# An antibody Fv against a NifU family Fe-S cluster assembly protein

Target sequence: MKTETIKESIDPNQIGEGPLTEEQQIYKENILDHYRNPHHKGTLSNATFTHTEHNPLCGDVITMHLMIKNNQITDVKFDGHGCTISQASASMLTDKLQEMTLDKIKKITRDEIMEMIGVPLGPVRSRCALLALRTVIKGLENLQ

Starting Fv sequences: VH: EVQLQQSGTVLARPGASVKMSCEASGYTFTKYRMHWVKQRPGQGLEWIGAINPENDLTSYIQKFKGKAKLTAVTSTTSVYMELSSLTNEDSAVYYCTLGENMGLLLYWGQGTLVTVSA VL: EIVLTQSPVTLSVTPGDSVSLSCRASRDVLKFLHWFQQTSHESPRLLIKYASLRVSGIPSRFSGSGSGTDFTLSINSVETEDFGMYFCQQHNYGTVTFGGGTKLEIK

Modelled complex:
Amino acid sequence: MKTETIKESIDPNQIGEGPLTEEQQIYKENILDHYRNPHHKGTLSNATFTHTEHNPLCGDVITMHLMIKNNQITDVKFDGHGCTISQASASMLTDKLQEMTLDKIKKITRDEIMEMIGVPLGPVRSRCALLALRTVIKGLENLQ
Amino acid sequence: EVQLQQSGTVLARPGASVKMSCEASGYTFTKYRMHWVKQRPGQGLEWIGAINPENDLTSYIQKFKGKAKLTAVTSTTSVYMELSSLTNEDSAVYYCTLGENMGLLLYWGQGTLVTVSA
Amino acid sequence: EIVLTQSPVTLSVTPGDSVSLSCRASRDVLKFLHWFQQTSHESPRLLIKYASLRVSGIPSRFSGSGSGTDFTLSINSVETEDFGMYFCQQHNYGTVTFGGGTKLEIK
């Protein structure tokens, strides 16, 4: 059972809206770990595509580098700057994308990203969480 | 009152295919992923994969890619697993289990025994 | 790929003994590590979630600790219904893996 309705506070050390359940505290720690020790951060010199999106509300910038072979992801990196949520979400997404087919990537939902995050987010932070996925989707549209 | 009711014991020949079912009740079917786990007699638990009934997105561990196929039917709140090209290594109990938060396996079905004999 | 290594493989004890079961992960899984019990020919039962959070209805003699790569399930004063298999499970990194199990058996 999850707490889902609490708005994000201004406190820079607070991840998620309001008081967190014990389970949500674990997900907060996961977010902080992905922020501090990102998975697959960097660039790919031989990427099939490289695409950048930004969130004008908070200035976050995410670049995604995808290596695609036989309609399937074979490598992925992310780079950029931004808030804890956008960077952690990009890090988590690179894990999720490994070996995924392009058709399946297009089926990833907002709810799946929010579940990866695991803490309740307000509207502004939700846009941060979705930035990496949007970058991948827009990059795929440009490739085709 | 989450309940996962699995289909009955299957006896199959090598090379055949089998399709087993997991009927779910007591929760919003499309909100949670259904996972499948294999257990050979006297052996440990082996994760096969999962399906998200909302979008039919599947994931499998490498060993089961091409071996197992997961599908979901929202109208009957059921998930199916098909195993192909059966060998005696496929003789096992197969569990469906309800996943929370991307993989917390909270509720388990009773298991389906598959026996593959020559 | 995350490998979970459980030790010992078998642990033989007398009812009333206290025991610790180990699970080691090949990579950092933070606290995304869970413990299951499987007795007789029943379905696995979740005991401890997120390394240390006891599931409702699980007796207080079960406890879990650890984070990162090194995890322990403790059973204080083993009871006769506790004999069976114990598995650890992780779900960090997009897939689920299980440890090989520890058999808790009567001496």
């Amino acid at each position: 059972m999850k707490t889902e309705t609490i708005k994000e506070s201004i406190d820079p050390n607070q991840i998620g809206e309001g008081p967190l359940t014990e389970e949500q505290q674990i997900y907060k720690e996961n977010i902080l770990d992905h922020y501090r020790n990102p998975h697959h951060k960097g660039t790919l010199s031989n990427a099939t595509f490289t695409h950048t999106e930004h969130n004008p509300l908070c200035g976050d910038v995410i670049t995604m580098h995808l290596m695609i072979k036989n309609n399937q992801i074979t490598d992925v990196k992310f780079d950029g700057h931004g808030c804890t949520i956008s960077q952690a979400s990009a890090s988590m997404l690179t894990d999720k994308l490994q070996e995924m087919t392009l058709d399946k990537i297009k089926k990833i939902t907002r709810d799946e990203i929010m579940e990866m995050i695991g803490v309740p987010l307000g509207p502004v932070r939700s846009r941060c969480a979705l930035l990496a996925l949007r970058t991948v989707i827009k990059g795929l549209e440009n490739l085709q | 009152e989450v309940q996962l009711q699995q289909s009955g014991t299957v006896l199959a020949r090598p090379g055949a295919s089998v399709k087993m079912s997991c009927e779910a009740s007591g929760y919003t079917f499309t909100k949670y992923r259904m996972h499948w786990v294999k257990q050979r007699p006297g052996q440990g638990l082996e994760w096969i994969g999962a399906i998200n009934p909302e979008n039919d997105l599947t994931s499998y561990i490498q060993k089961f890619k091409g071996k197992a196929k997961l599908t979901a039917v929202t109208s009957t709140t059921s998930v199916y697993m098909e195993l192909s090209s059966l060998t005696n290594e496929d003789s096992a109990v197969y569990y469906c289990t309800l996943g929370e938060n991307m993989g917390l396996l909270l509720y388990w079905g009773q298991g389906t025994l598959v026996t593959v004999s020559a | 790929e995350i490998v979970l290594t459980q030790s010992p493989v078998t642990l033989s004890v007398t009812p009333g003994d206290s025991v610790s079961l180990s699970c080691r992960a090949s990579r950092d899984v933070l606290k995304f590590l869970h413990w299951f019990q499987q007795t007789s020919h029943e379905s696995p039962r979740l005991l401890i979630k997120y390394a240390s959070l006891r599931v409702s209805g699980i007796p207080s003699r079960f406890s879990g600790s650890g984070s990162g790569t090194d995890f322990t399930l403790s059973i204080n004063s083993v009871e006769t219904e506790d004999f069976g298999m114990y598995f650890c499970q992780q779900h960090n990194y997009g897939t689920v893996t299980f440890g090989g199990g520890t058999k808790l058996e009567i001496k």

The target is a SUF system NifU family Fe-S cluster assembly protein from a Candidatus Woesearchaeota archaeon, possibly a single domain of it. The site is mostly helical. The antibody's light chain (LC) faces target Glu22 through His39, while its heavy chain (HC) mainly faces Glu99 through Glu115. Antibody residues carry HC or LC and are numbered sequentially along each chain.

Every structure and outcome here comes from computation, with no assay behind it. Each variant is compared with the parent sequence, the best design so far, which is initially the starting Fv.

## CDR-L1 and CDR-H1

The first edit is LC Phe32 to Tyr. The original ring rests against target Ile26, Tyr27 and Asn30. When this edit is modeled, the complex is strongly destabilized. No reliable pose emerges, so the reason is a guess: the added hydroxyl may crowd the helix or be buried without a partner.

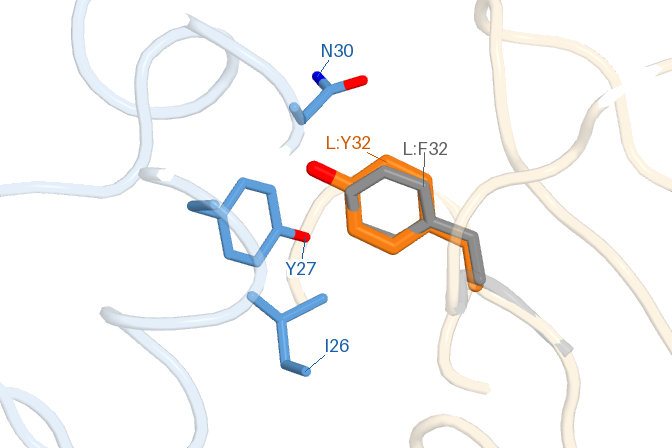
LC Phe32 to Tyr is overlaid on the parent's pose near target Ile26, Tyr27 and Asn30, with the old side chain gray, the new one orange and the target's residues blue. The close-ups each come from a single predicted structure, whose polar contacts are dashed; the text follows the consensus of the predictions, so the two can differ.

The next variant combines HC Arg33 to Tyr with LC Phe32 to Val. The arginine forms salt bridges with target Glu112 and Glu115, and the phenylalanine covers the patch around Ile26. Together the edits likely make the Fv a much looser binder. Its placement is uncertain. Tyrosine lacks the charge and valine the reach of the residues they replace, but their effects cannot be separated.

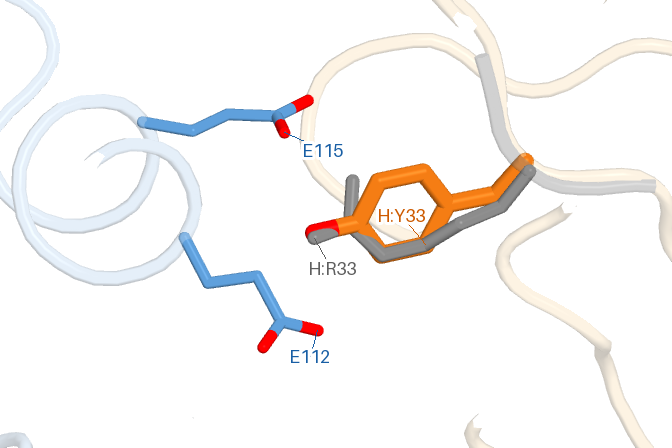
HC Arg33 to Tyr is overlaid on the parent's pose beside target Glu112 and Glu115.

LC Phe32 to Tyr returns, now with LC Tyr93 to Phe. These rings lie against the Ile26 patch and target His39, respectively. Should the Fv carry both edits, its affinity is predicted to fall. Again the pose is unresolved. The unpaired hydroxyl proposed at LC position 32 could contribute, and nothing explains why the loss is milder than with that edit alone.

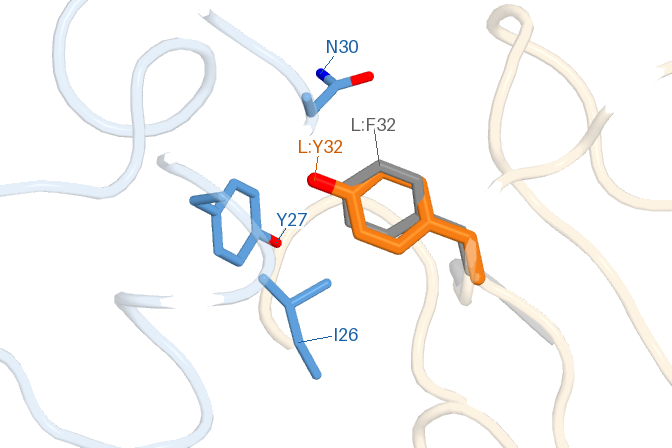
LC Phe32 to Tyr is shown with target Ile26, Tyr27 and Asn30.

## The heavy-chain loops and CDR-L2

HC Leu57 to Phe changes a CDR-H2 residue that leans on target Lys104. The computed verdict on binding: worsened. The new ring cannot be placed with confidence. A lysine's carbon chain offers a nonpolar surface, but a broad, rigid ring may fit poorly beside this one.

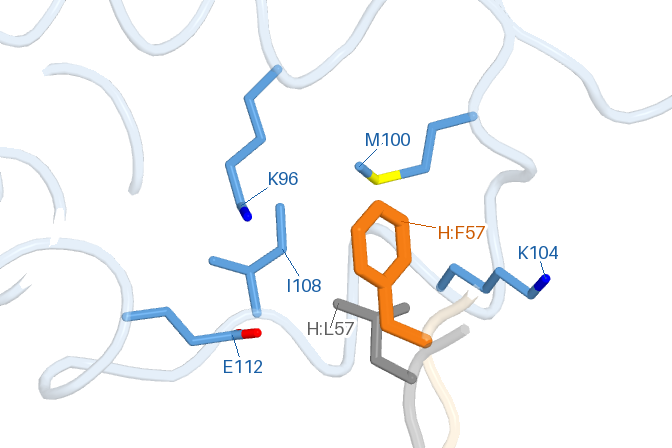
HC Leu57 to Phe is shown among target Lys96, Met100, Lys104, Ile108 and Glu112.

HC Arg33 to Leu replaces, on its own, the partner of target Glu112 and Glu115. In the model, the complex becomes far less stable, and no dependable pose remains. Neither leucine nor the earlier tyrosine can balance those carboxylates, which suggests that the positive charge anchors this side of the interface.

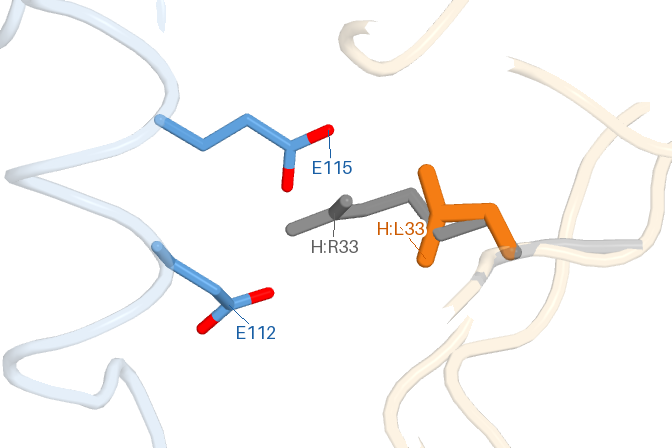
HC Arg33 to Leu is overlaid on the parent's pose next to target Glu112 and Glu115.

Another variant pairs HC Leu57 to Phe with LC Leu53 to Phe. The leucines touch target Lys104 and Glu22, respectively. The pair likely makes the Fv a looser binder, and the model settles on no clear arrangement. Since the HC edit is unfavorable alone, we learn little about LC position 53.

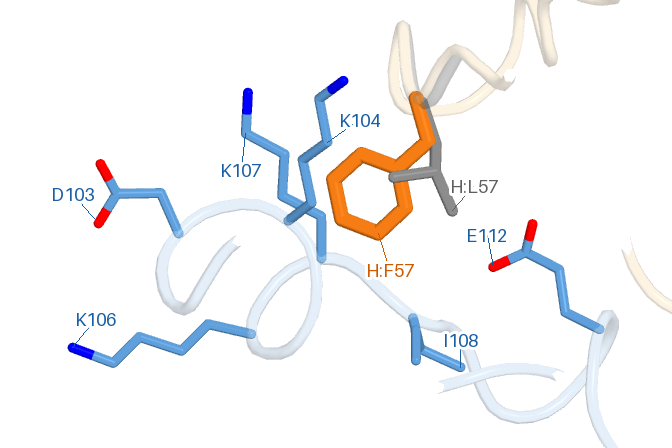
HC Leu57 to Phe is overlaid on the parent's pose near target Asp103, Lys104, Lys106, Lys107, Ile108 and Glu112.

In CDR-H3, the edit is HC Asn101 to Glu. The asparagine lies against target Tyr27 and makes backbone hydrogen bonds with Tyr27 and Glu115. With glutamate here, affinity is expected to drop sharply. The pose is uncertain, but repulsion is plausible: target Glu23 and Glu115 are nearby, and HC Glu100 already sits close to target Glu23.

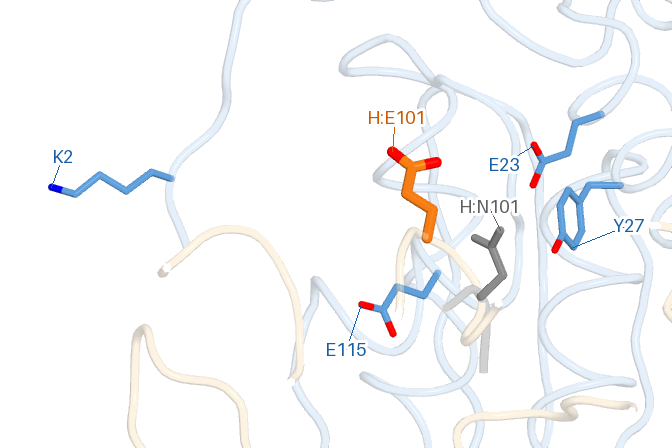
HC Asn101 to Glu is shown with target Lys2, Glu23, Tyr27 and Glu115.

LC Tyr50 to Ile alters a CDR-L2 residue spread across target Glu23, Ile26 and Tyr27. Predicted binding is worsened, with no trustworthy pose to inspect. Isoleucine is shorter and has no hydroxyl, so it probably covers this partly polar surface less well.

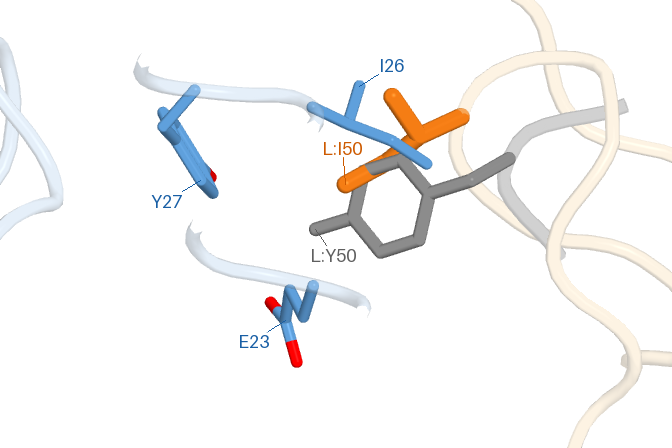
LC Tyr50 to Ile is shown facing target Glu23, Ile26 and Tyr27.

HC Leu57 to Ile swaps the residue touching target Lys104 for its isomer. When this edit is modeled, the complex is stabilized. Isoleucine keeps the contact with Lys104 and also meets target Lys107 and Ile108. Branching nearer the backbone seems to suit this spot better than either leucine's shape or phenylalanine's bulk. HC Ile57 enters the parent sequence.

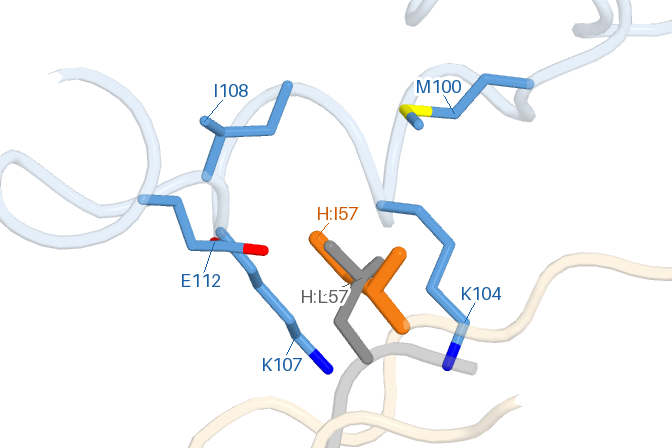
HC Leu57 to Ile is shown among target Met100, Lys104, Lys107, Ile108 and Glu112.

## CDR-L3 and the heavy-chain loops

LC Asn92 to Lys changes a CDR-L3 residue with no lasting target contact. The edit likely makes the Fv a much tighter binder. The lysine forms a hydrogen bond with target Asn30 and a salt bridge with Asp33. Its length and charge presumably let it engage partners that asparagine leaves unused. LC Lys92 is carried forward.

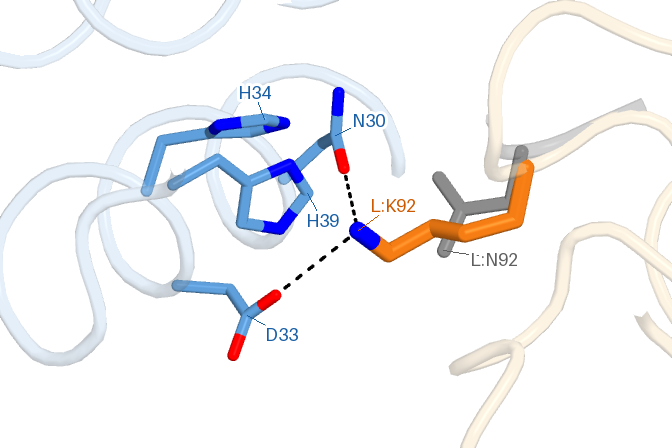
LC Asn92 to Lys is shown with target Asn30, Asp33, His34 and His39.

Next come HC Lys31 to Arg and HC Asp56 to Asn. The lysine makes no consistent contact, and the aspartate only grazes target Lys104. Should the Fv carry both, its affinity is predicted to decline. Neither new residue holds a target contact, so the contacts explain little. Losing a weak attraction to Lys104 is one possibility. The parent sequence stays as it is.

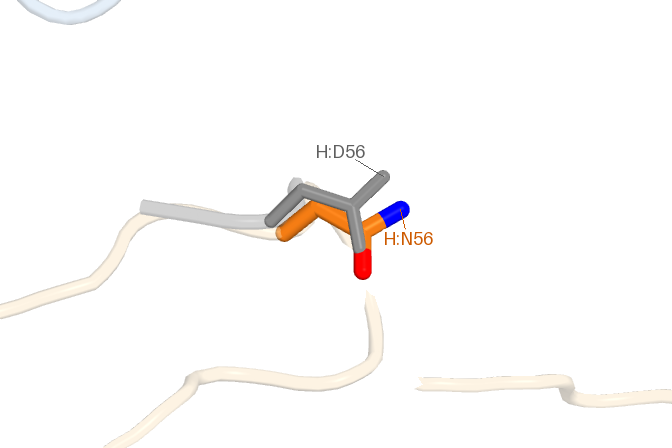
HC Asp56 to Asn is shown with no target residue close enough to draw.

The following variant joins HC Ile57 to Met with LC Lys92 to Tyr. The isoleucine contacts target Lys104, Lys107 and Ile108, while the lysine bonds to Asn30 and Asp33. The computed verdict on binding: greatly worsened. Methionine keeps the same neighbors, but tyrosine only brushes target Asn30, Asp33 and His34. The lost salt bridge and hydrogen bond are the likelier cause, although neither edit is tested alone. Both are left behind.

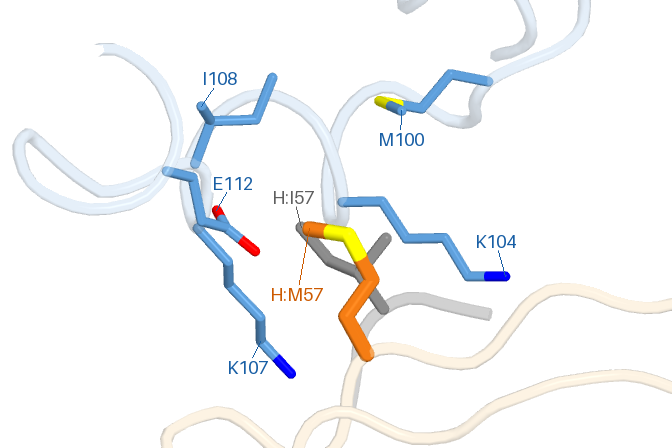
HC Ile57 to Met is shown among target Met100, Lys104, Lys107, Ile108 and Glu112.

HC Asn101 to Lys arrives with LC Gly94 to Ser. In the current parent sequence, the asparagine only skims target Glu115, and the glycine has no regular partner. Modeling the pair gives a more stable complex. The lysine forms a salt bridge with target Glu23, lies along Tyr27 and makes a backbone hydrogen bond to Glu115. The serine lightly touches target Asp95, and LC Leu53 gains contact with Glu23. A favorable positive charge would fit the earlier result with glutamate here, but the credit belongs to the pair. Both edits are kept.

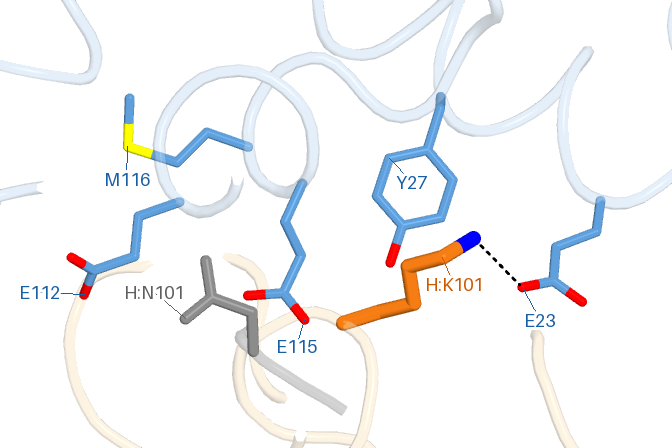
HC Asn101 to Lys is shown with target Glu23, Tyr27, Glu112, Glu115 and Met116.

HC Asn55 to Phe is then combined with LC Tyr50 to Ile. The asparagine rests on target Lys107 and hydrogen-bonds to its backbone and to Glu112. The tyrosine covers the Ile26 patch and now hydrogen-bonds to target Glu23 and Tyr27. These edits likely make the Fv a far looser binder. No convincing pose emerges, and neither new side chain could supply those hydrogen bonds. The LC edit was already unfavorable in an earlier background, so the share due to the HC edit is unknown.

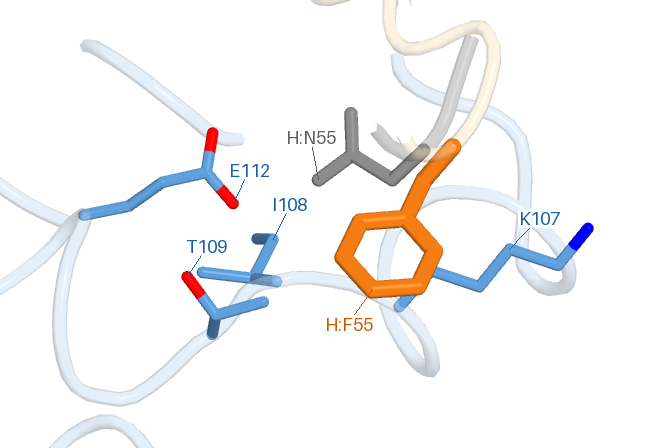
HC Asn55 to Phe is shown near target Lys107, Ile108, Thr109 and Glu112.

## The whole interface

The best design carries HC Leu57 to Ile, HC Asn101 to Lys, LC Asn92 to Lys and LC Gly94 to Ser. It is predicted to bind far better than the starting Fv, and its interface is modeled with confidence.

Final Fv sequences: VH: EVQLQQSGTVLARPGASVKMSCEASGYTFTKYRMHWVKQRPGQGLEWIGAINPENDITSYIQKFKGKAKLTAVTSTTSVYMELSSLTNEDSAVYYCTLGEKMGLLLYWGQGTLVTVSA VL: EIVLTQSPVTLSVTPGDSVSLSCRASRDVLKFLHWFQQTSHESPRLLIKYASLRVSGIPSRFSGSGSGTDFTLSINSVETEDFGMYFCQQHKYSTVTFGGGTKLEIK

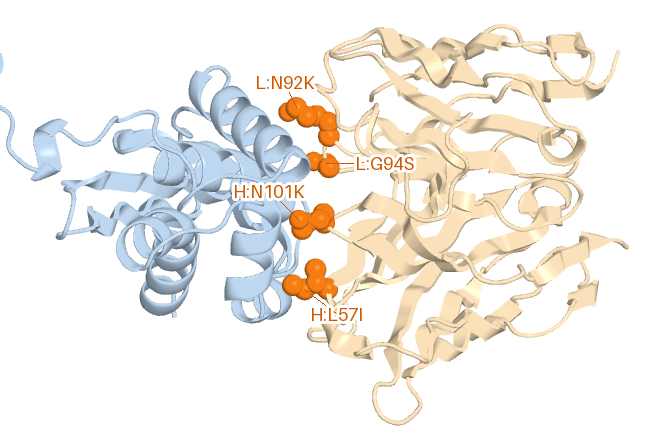
The final complex is shown with the target pale blue, the Fv pale orange and the side chains that differ from the start as orange spheres.

## What the target wants

The predictions favor positive side chains that reach the target's carboxylates: HC Arg33 at Glu112 and Glu115, LC Lys92 at Asp33 and, less certainly, HC Lys101 at Glu23. They also favor the original rings, LC Phe32 and LC Tyr50, over the helical surface around target Ile26 and Tyr27. At HC position 57, they prefer compact, branched isoleucine against target Lys104 and Ile108. HC Asn52 and HC Asn55 provide hydrogen bonds to target Glu112, though neither is tested alone.

The same predictions argue against neutral residues at HC position 33, negative charge at HC 101, an aromatic ring at HC 57, an added hydroxyl at LC 32 and a shorter aliphatic side chain at LC 50.